Phe40 is the residue to find first on this target. It sits on a helix between Tyr39 and Tyr44, and together they form an aromatic patch. Around them lie charged and polar neighbours: Arg28 and Arg43 on helices, Lys69 and Arg73 on another helix, and Tyr18 and Thr19 on a strand. The target is a GIY-YIG nuclease family protein from an unclassified *Methyloligella*, a family best known for enzymes that cut DNA.

Target sequence: MSGGWVYVLTNKPNGILYTGVTADLSRRVWQHRSGLSAYFTKRYSLNRLVWCEFHESIEAAIQKERNMKHWPRTWKVRLVLAMNPDWDDLYETINQ

The binder is a minibinder of 85 residues. In the starting model, its first helix laid Thr23, Ala24 and Ile27 on Phe40, while Asp28 paired with Arg43. Its second helix brought Ile46, Asn50 and Leu53 to the aromatic patch and Gln43 and Glu47 to Tyr18 and Lys69. The loop before that helix reached Gly15 and Arg73 through Pro36.

Starting binder, the first reference: DPPLLEIDVERMSPAARRLYERTARRIDAYVAERGPDDSDEVQEMIEAGNRFLAMIQNDPALARRYEDELASDAALEAFLRRLAQ

Here is the predicted structure of the unmutated complex.
Amino acid sequence: MSGGWVYVLTNKPNGILYTGVTADLSRRVWQHRSGLSAYFTKRYSLNRLVWCEFHESIEAAIQKERNMKHWPRTWKVRLVLAMNPDWDDLYETINQ
Amino acid sequence: DPPLLEIDVERMSPAARRLYERTARRIDAYVAERGPDDSDEVQEMIEAGNRFLAMIQNDPALARRYEDELASDAALEAFLRRLAQ
């Protein structure tokens, strides 16, 4: 696939929100969950996948991630709640 | 697809480790002060910390230079904020 994923990690329901972008969502989230992320990302337990969105172009995903990274928190929370009102870890869902 | 870089604090030079410890304290305080409410600023500061550690973890000379240049906590914080942008 030549597309990309924009995703949001958190440390707990309604916790710190971390926006990222990747070509391989399952592998990237697995790395976070396995403690193989960059040090401060690991330090704050940013390892629960709570939202994601596929884009057919990796370039579009990168632009979306740049935009979202600077959104007010309430906008990001609204997106998460629309997809995932219980703040479930979506990792198992994307590995099907 | 950017790689996730492994950072091994235990293999850092003494200067790099001291900078890491100071950096961790500053970012911990920043995260505690801001919390979830400033998620964009918190994420950018976390990423700046990761970038700084990646710069110095395998470069003892650079770590010593930054330790000298960023001797005060104010200088360190200003540097991290610049990296965040």
């Amino acid at each position: 696939m030549s597309g990309g994923w924009v995703y949001v990690l958190t440390n707990k329901p309604n916790g710190i929100l971390y926006t990222g972008v990747t070509a391989d969502l399952s592998r990237r989230v697995w790395q976070h969950r396995s403690g193989l992320s960059a040090y401060f990302t690991k330090r704050y337990s940013l390892n629960r996948l709570v939202w994601c969105e596929f884009h057919e172009s990796i370039e579009a995903a990168i632009q979306k991630e740049r935009n979202m990274k600077h959104w007010p928190r309430t906008w990001k929370v609204r997106l998460v709640l629309a997809m995932n009102p219980d703040w479930d870890d979506l990792y198992e869902t994307i590995n099907q | 697809d950017p790689p996730l870089l492994e950072i091994d604090v235990e293999r850092m030079s003494p200067a790099a480790r001291r900078l890491y410890e100071r950096t961790a304290r500053r970012i911990d305080a920043y995260v505690a002060e801001r919390g979830p409410d400033d998620s964009d600023e918190v994420q950018e500061m976390i990423e700046a910390g990761n970038r700084f550690l990646a710069m110095i973890q395998n470069d003892p000379a650079l770590a010593r230079r930054y330790e000298d240049e960023l001797a005060s906590d104010a200088a360190l914080e200003a540097f991290l904020r610049r990296l965040a942008q």

Every structure and every binding effect described here was computed; none was measured in a laboratory.

## Round 1: Glu47Trp

Glu47, on the binder's second helix, made a hydrogen bond to the target's Tyr18, packed against it, and formed a salt bridge with Lys69. The mutation put a large aromatic ring there instead.

If you make Glu47Trp in this binder, predicted binding to the target goes down. The reference stayed as it was. Trp47 rested on Lys69 but lost Tyr18, and the binder's Gln43 no longer packed on Lys69. A likely reason is charge: tryptophan cannot form a salt bridge with a lysine.

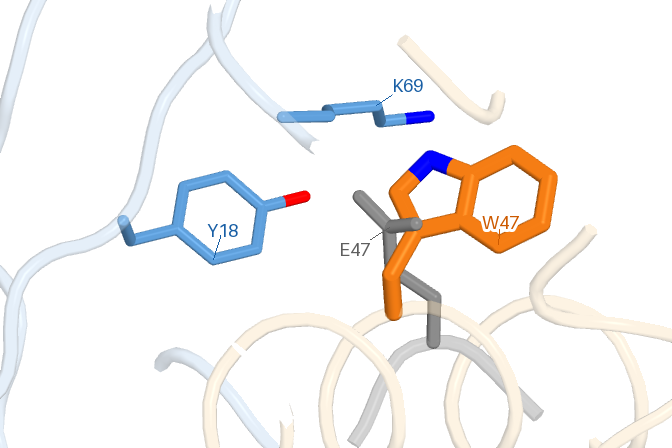
Close-up of Glu47Trp with target residues Tyr18 and Lys69; the old side chain is gray, the new one orange and the target's residues blue. The close-ups each come from a single predicted structure, whose polar contacts are dashed; only those that persist from model to model count as bonds in the text.

## Round 2: Val31Lys/Asn50Asp

Two mutations came together. Val31, on the first helix, packed on the target's Tyr44. Asn50, on the second, packed on Ala38 and Phe40, and its side chain made hydrogen bonds to Thr41 and to the backbone of Tyr39 and Phe40.

As a result of Val31Lys/Asn50Asp, predicted affinity fell sharply, and the reference was kept. The modelled complex was too uncertain for any new contacts to be read. Both changes added charge where the old side chains were neutral, which may have hurt, but this round cannot divide the blame.

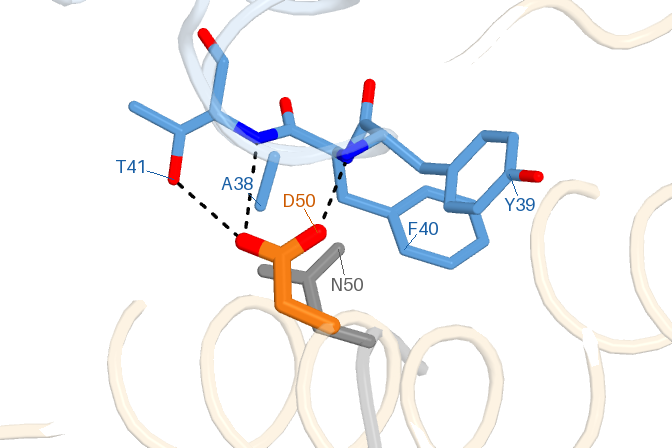
Close-up of Asn50Asp with target residues Ala38, Tyr39, Phe40 and Thr41.

## Round 3: Glu44Asp

Glu44, on the second helix, made a hydrogen bond to the target's His70 and packed against it. The mutation kept the negative charge but shortened the side chain.

In the Glu44Asp variant, the binder's predicted hold on the target is stronger. The variant became the new reference, so Asp44 was carried forward. Curiously, Asp44 made only slight contact with Lys69, and the His70 contacts were gone. The contacts do not explain the gain.

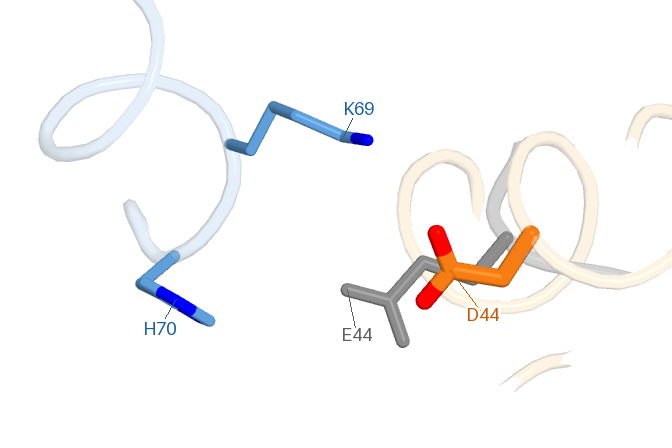
Close-up of Glu44Asp with target residues Lys69 and His70.

## Round 4: Asp28Thr

Asp28, on the first helix, formed a salt bridge with the target's Arg43. It also bonded to Tyr44 twice over, through its backbone and through its side chain. Threonine is similar in size and still polar, but uncharged.

Introduced into this binder, Asp28Thr is predicted to be a severe setback for binding, so the reference did not change. Thr28 kept both kinds of hydrogen bond to Tyr44; what disappeared was the salt bridge with Arg43. The inference is that the negative charge facing that arginine mattered.

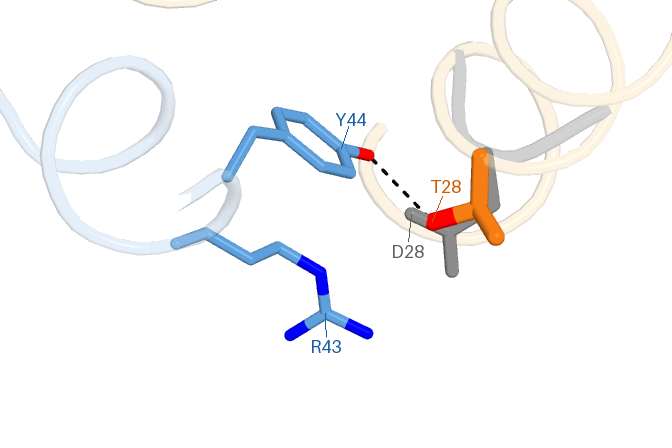
Close-up of Asp28Thr with target residues Arg43 and Tyr44.

## Round 5: Asp28Tyr/Asp44Gly

Position 28 was changed again, this time to a bulky aromatic, alongside a second mutation at position 44. Asp28 still held Arg43 and Tyr44; Asp44 made its slight contact with Lys69.

Shown here is this binder carrying Asp28Tyr/Asp44Gly, which by prediction falls far short of the reference in binding the target. The reference stood. No contacts could be read with confidence at either position. Both mutations removed a negative charge from a binder facing several basic residues, a plausible reason, though their separate effects remain unknown.

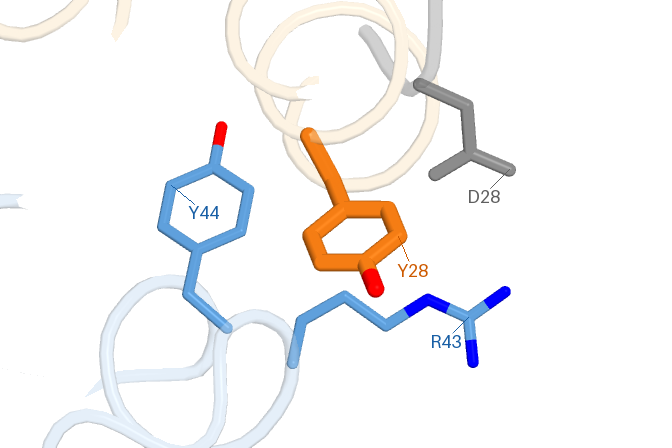
Close-up of Asp28Tyr with target residues Arg43 and Tyr44.

## Round 6: Pro36Gly

Pro36, in the loop before the second helix, packed on the target's Gly15, and its backbone made a hydrogen bond to Arg73. Glycine has no side chain.

The Pro36Gly variant of the binder loses affinity, according to the prediction, and the reference was retained. Gly36 preserved the backbone bond to Arg73 but not the packing on Gly15. Nearby, the binder's Ser39 lost its hydrogen bonds to Arg73 and to the backbone of Leu17. Glycine is smaller and more flexible than proline, which may have loosened this corner.

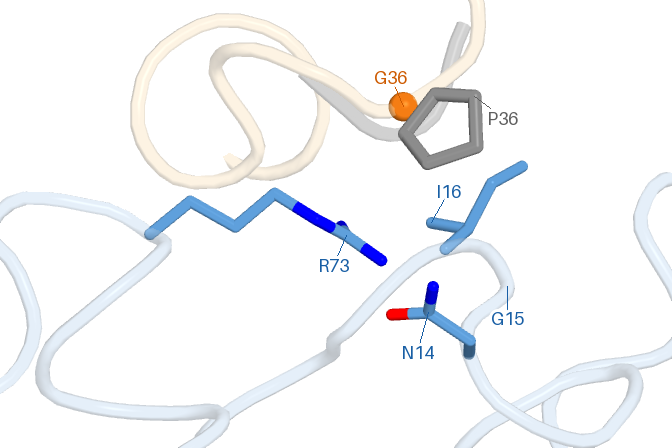
Close-up of Pro36Gly with target residues Asn14, Gly15, Ile16 and Arg73.

## Round 7: Glu41Gly/Gln43Glu

Glu41, on the second helix, had no steady contact with the target. Gln43, two residues on, packed on Tyr18 and Lys69, and its side chain bonded to the backbone of Thr19. The pair of mutations removed one acid and introduced another.

If you make Glu41Gly/Gln43Glu in this binder, predicted binding to the target stays about where it was. The reference was left unchanged. Glu43 gained salt bridges with Lys69 and Lys76 and kept its bond to the Thr19 backbone. Meanwhile Pro36 lost its packing on Gly15, and Ser39 lost its contacts with Leu17. The new charge pairs may have been offset by those losses.

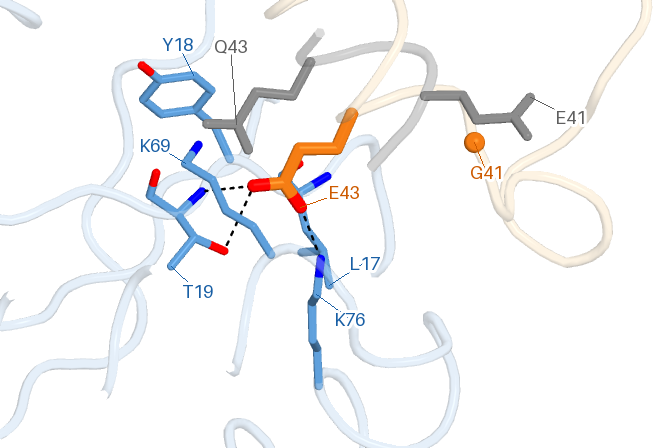
Close-up of Gln43Glu and Glu41Gly with target residues Leu17, Tyr18, Thr19, Lys69 and Lys76.

## Round 8: Asp1Glu

Asp1, at the very start of the binder, made a hydrogen bond to the target's Thr22 and packed on it. Glutamate carries the same charge on a longer side chain.

As a result of Asp1Glu, predicted affinity roughly holds, and the reference was not replaced. Glu1 gave up Thr22 and formed a salt bridge with Arg28 instead. One contact seems to have been traded for another, with the acid's charge preserved.

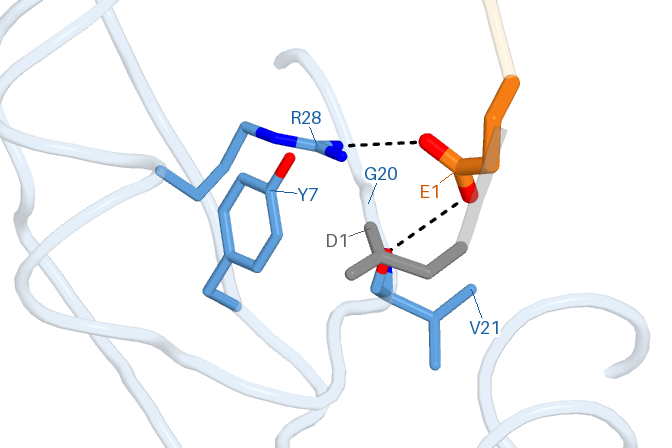
Close-up of Asp1Glu, with the old binder laid onto the new pose, and target residues Tyr7, Gly20, Val21 and Arg28.

## Round 9: Gly49Tyr

Gly49, on the second helix, made only slight contact with Phe40. The mutation offered that ring a large aromatic partner.

In the Gly49Tyr variant, the binder's predicted hold on the target is much weaker. The reference remained in place. Tyr49 did pack on Phe40, and Pro2 gained a backbone hydrogen bond to Arg28. But Thr23 lost its packing on Phe40, Val42 on Ile16, and Glu47 on Tyr18. The likely reason is size: the bulky ring may have disturbed neighbours that already fitted.

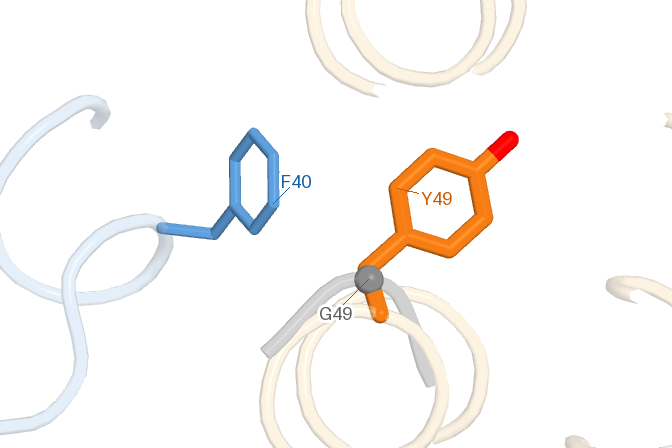
Close-up of Gly49Tyr with target residue Phe40.

## Round 10: Glu47Pro

Position 47 came up again. Glu47 was still bonded to and packed on Tyr18, with its salt bridge to Lys69; proline can offer neither the charge nor a polar side chain.

Introduced into this binder, Glu47Pro is a predicted setback for binding, and the reference carried on unaltered. Pro47 only grazed Tyr18. Pro36 and Ser39 lost their packing on Gly15 and Leu17, although Asp40 picked up contacts with Pro72 and the backbone of Arg73. Losing the charge opposite Lys69 is again a reasonable explanation.

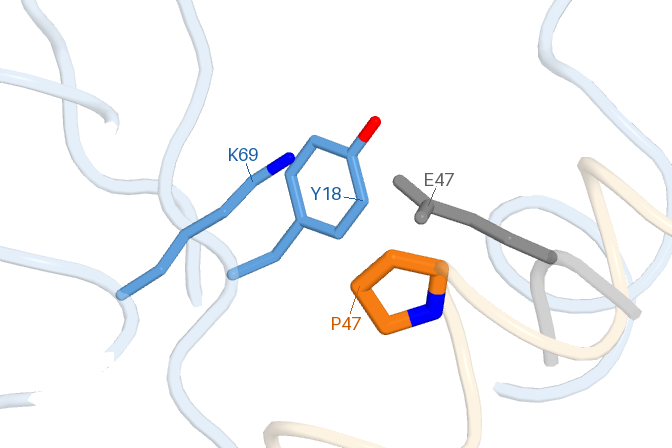
Close-up of Glu47Pro with target residues Tyr18 and Lys69.

## Round 11: Ile27Val/Asp37Glu

Ile27, on the first helix, packed on Phe40 and Tyr44. Asp37, in the loop beside Pro36, made slight contact with Arg73. Both mutations were conservative: a slightly smaller aliphatic, and a slightly longer acid.

Shown here is this binder carrying Ile27Val/Asp37Glu, which is predicted to outperform the reference in binding the target. It became the new reference, with Val27 and Glu37 both carried forward. Each new residue touched the same target residues as the old one, so the contacts do not explain the gain, and neither mutation can claim it alone.

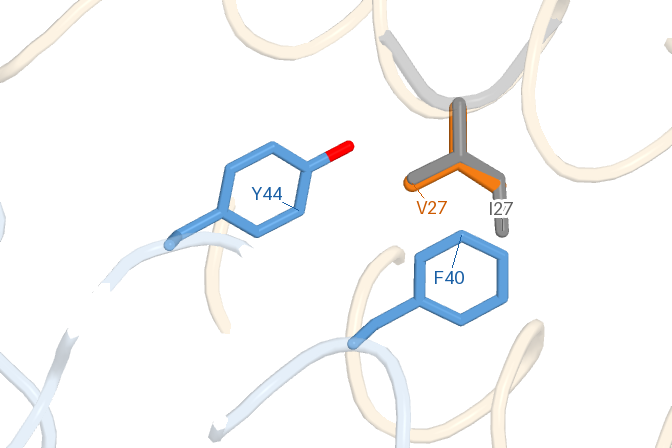
Close-up of Ile27Val with target residues Phe40 and Tyr44.

## Round 12: Ile7Tyr/Gln43Met

Ile7, in the binder's first loop, packed on Tyr39. Gln43 packed on Tyr18 and Lys69 and bonded to the Thr19 backbone. One mutation brought in an aromatic, the other a flexible, greasy side chain.

The Ile7Tyr/Gln43Met variant of the binder loses a great deal of affinity in the prediction, leaving the reference as it was. Tyr7 packed on Tyr39 and Lys42, and Met43 on Ile16, Leu17, Tyr18 and Leu46. Yet Met43 lost the bond to Thr19, and Glu47 lost its hydrogen bond to Tyr18. Methionine's lack of hydrogen-bonding polarity may have contributed, but Ile7Tyr cannot be ruled out.

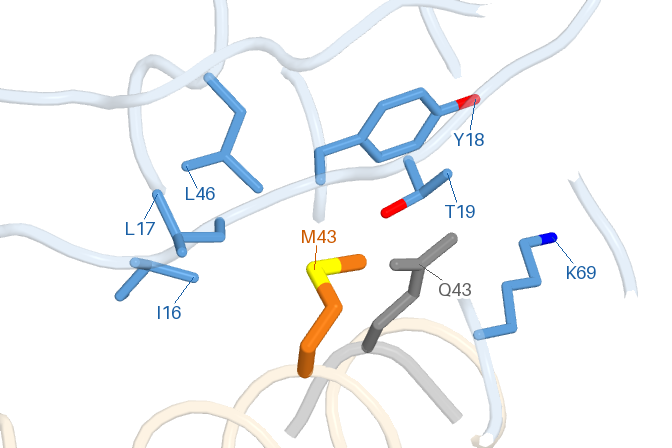
Close-up of Gln43Met with target residues Ile16, Leu17, Tyr18, Thr19, Leu46 and Lys69.

## Round 13: Val27His/Gln43Met

Gln43Met returned with a different partner. Val27 packed on Phe40 and Tyr44, and histidine is a more polar ring; Gln43 had the same contacts as before.

If you make Val27His/Gln43Met in this binder, predicted binding to the target goes down steeply. The reference was untouched. The model gave no dependable contacts for either new residue. Histidine's polarity may suit the aromatic patch less well than valine, but the two effects were not separated.

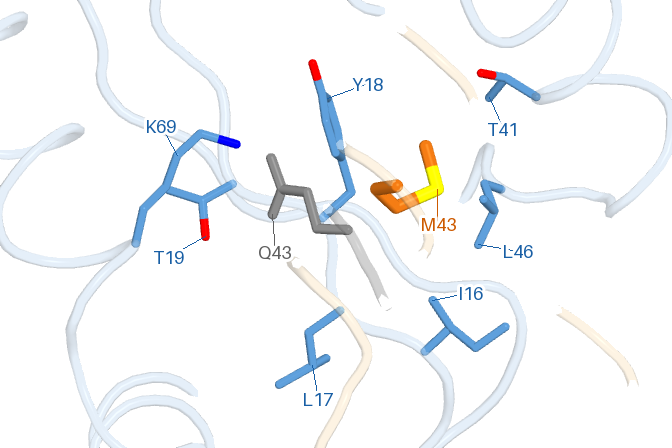
Close-up of Gln43Met with target residues Ile16, Leu17, Tyr18, Thr19, Thr41, Leu46 and Lys69.

## Round 14: Asn50Asp

Here Asn50Asp was tested by itself. Asn50 packed on Ala38 and Phe40 and made side-chain hydrogen bonds to Thr41 and to the backbone of Tyr39 and Phe40.

As a result of Asn50Asp, predicted affinity decreases, and the reference kept its place. Asp50 retained those contacts and added packing on Tyr39 and a bond to the Thr41 backbone. Elsewhere, Pro36 lost Gly15 and Gln43 lost its packing on Lys69. The local contacts do not explain the drop; one possibility is that a negative charge suits these uncharged neighbours poorly.

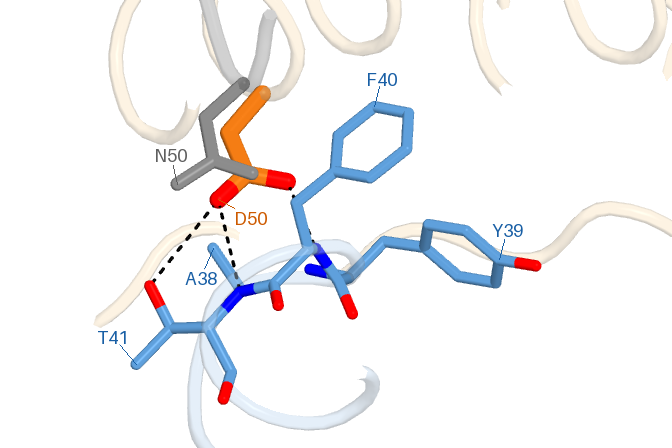
Close-up of Asn50Asp with target residues Ala38, Tyr39, Phe40 and Thr41.

## Round 15: Glu47Gln

Glu47 held Tyr18 by a hydrogen bond and Lys69 by a salt bridge. Glutamine has nearly the same shape but no charge, so this was a clean test of charge.

In the Glu47Gln variant, the binder's predicted hold on the target is weaker, and the reference stayed put. Gln47 made hydrogen bonds to both Tyr18 and Lys69. With the partners kept and only the charge gone, the salt bridge is the likeliest loss.

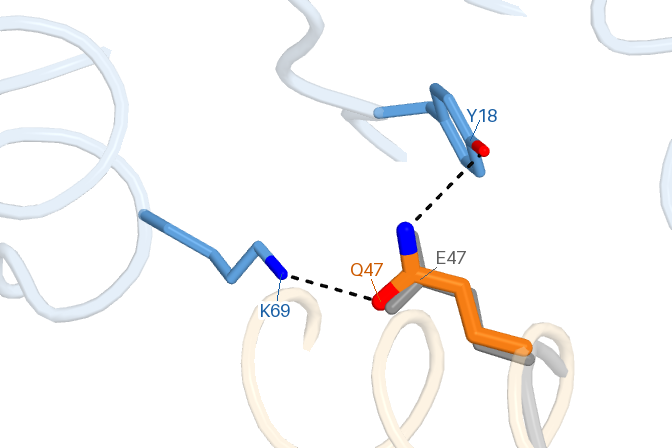
Close-up of Glu47Gln with target residues Tyr18 and Lys69.

## Round 16: Ala24Val

Ala24, on the first helix, packed on Phe40 with its single methyl group. Valine is modestly larger and equally nonpolar.

Introduced into this binder, Ala24Val is a predicted improvement for binding. It was adopted as the new reference. Val24 packed on Tyr39 as well as Phe40, and Asp1 now packed on Thr22. The extra nonpolar surface against the aromatic rings is a likely reason.

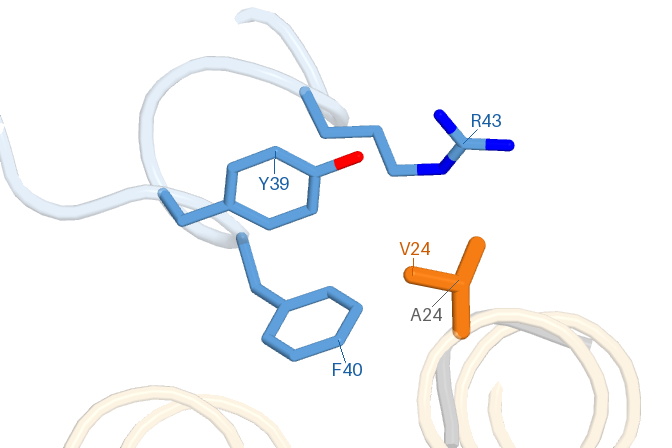
Close-up of Ala24Val with target residues Tyr39, Phe40 and Arg43.

## Round 17: Ile46Met

Ile46, on the second helix, packed on Phe40 and Tyr44. Methionine is also nonpolar, but longer and more flexible.

Shown here is this binder carrying Ile46Met, which roughly matches the reference in predicted binding to the target. The reference was not updated. Met46 kept both rings and reached Leu46 of the target. Asp40 and Asp44 gained salt bridges with Lys76 and Lys69, while Val27 lost its packing on Tyr44 and Asp28 its backbone bond there. Gains and losses may have balanced.

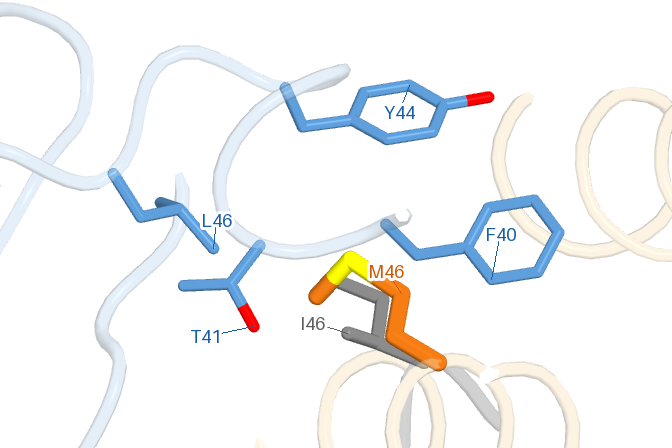
Close-up of Ile46Met with target residues Phe40, Thr41, Tyr44 and Leu46.

## Round 18: Asp28Ser

Asp28 still paired with Arg43 and bonded to Tyr44 through both backbone and side chain. Serine is small, polar and uncharged.

The Asp28Ser variant of the binder loses much of its predicted affinity, so the reference was kept. Ser28 made a hydrogen bond to Arg43 but none to Tyr44, and Val27 lost its packing on Tyr44. As with threonine, the missing negative charge is the likely cause.

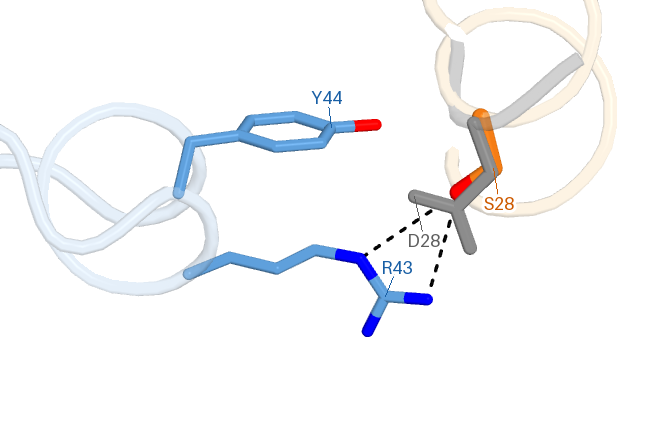
Close-up of Asp28Ser with target residues Arg43 and Tyr44.

## The best design

The overall best was the reference set in round 16. It differed from the starting binder by Ala24Val, Ile27Val, Asp37Glu and Glu44Asp, and was predicted to bind far better.

Final binder: DPPLLEIDVERMSPAARRLYERTVRRVDAYVAERGPEDSDEVQDMIEAGNRFLAMIQNDPALARRYEDELASDAALEAFLRRLAQ

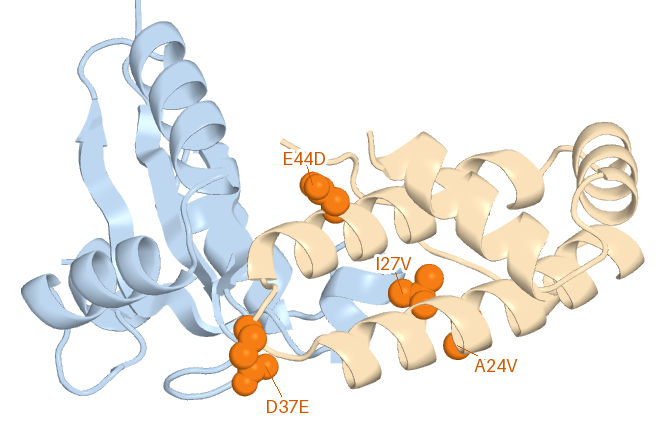
The whole final complex, target pale blue and binder pale orange, with the side chains that differ from the start shown as orange spheres.

## What this target wants from a binder

The predictions favor compact nonpolar side chains against Tyr39, Phe40 and Tyr44. Valine at binder position 24 has the clearest support; valine at 27 arrived with Glu37, so its own share is unknown. Position 46 accepted isoleucine or methionine about equally. More bulk was not always better: tyrosine at 49 met Phe40 and still fared far worse than glycine.

They also favor acids opposite the target's basic residues. Asp28, facing Arg43, and Glu47, facing Lys69, lost out to every replacement tried, including polar ones that kept some hydrogen bonds. Position 1 tolerated either acid. At 44, aspartate did better than glutamate, for reasons the contacts leave open.

Charge is not welcome everywhere, though. Asparagine was preferred to aspartate at 50, beside Ala38, Phe40 and Thr41. Near Thr19, glutamine at 43 is the safe choice: glutamate held level when paired with Gly41, while methionine appeared only in pairs that did badly. Proline at 36 is worth keeping beside Gly15. Lysine at 31, tyrosine at 7 and histidine at 27 were also seen only in losing pairs, so they call for caution rather than a firm verdict.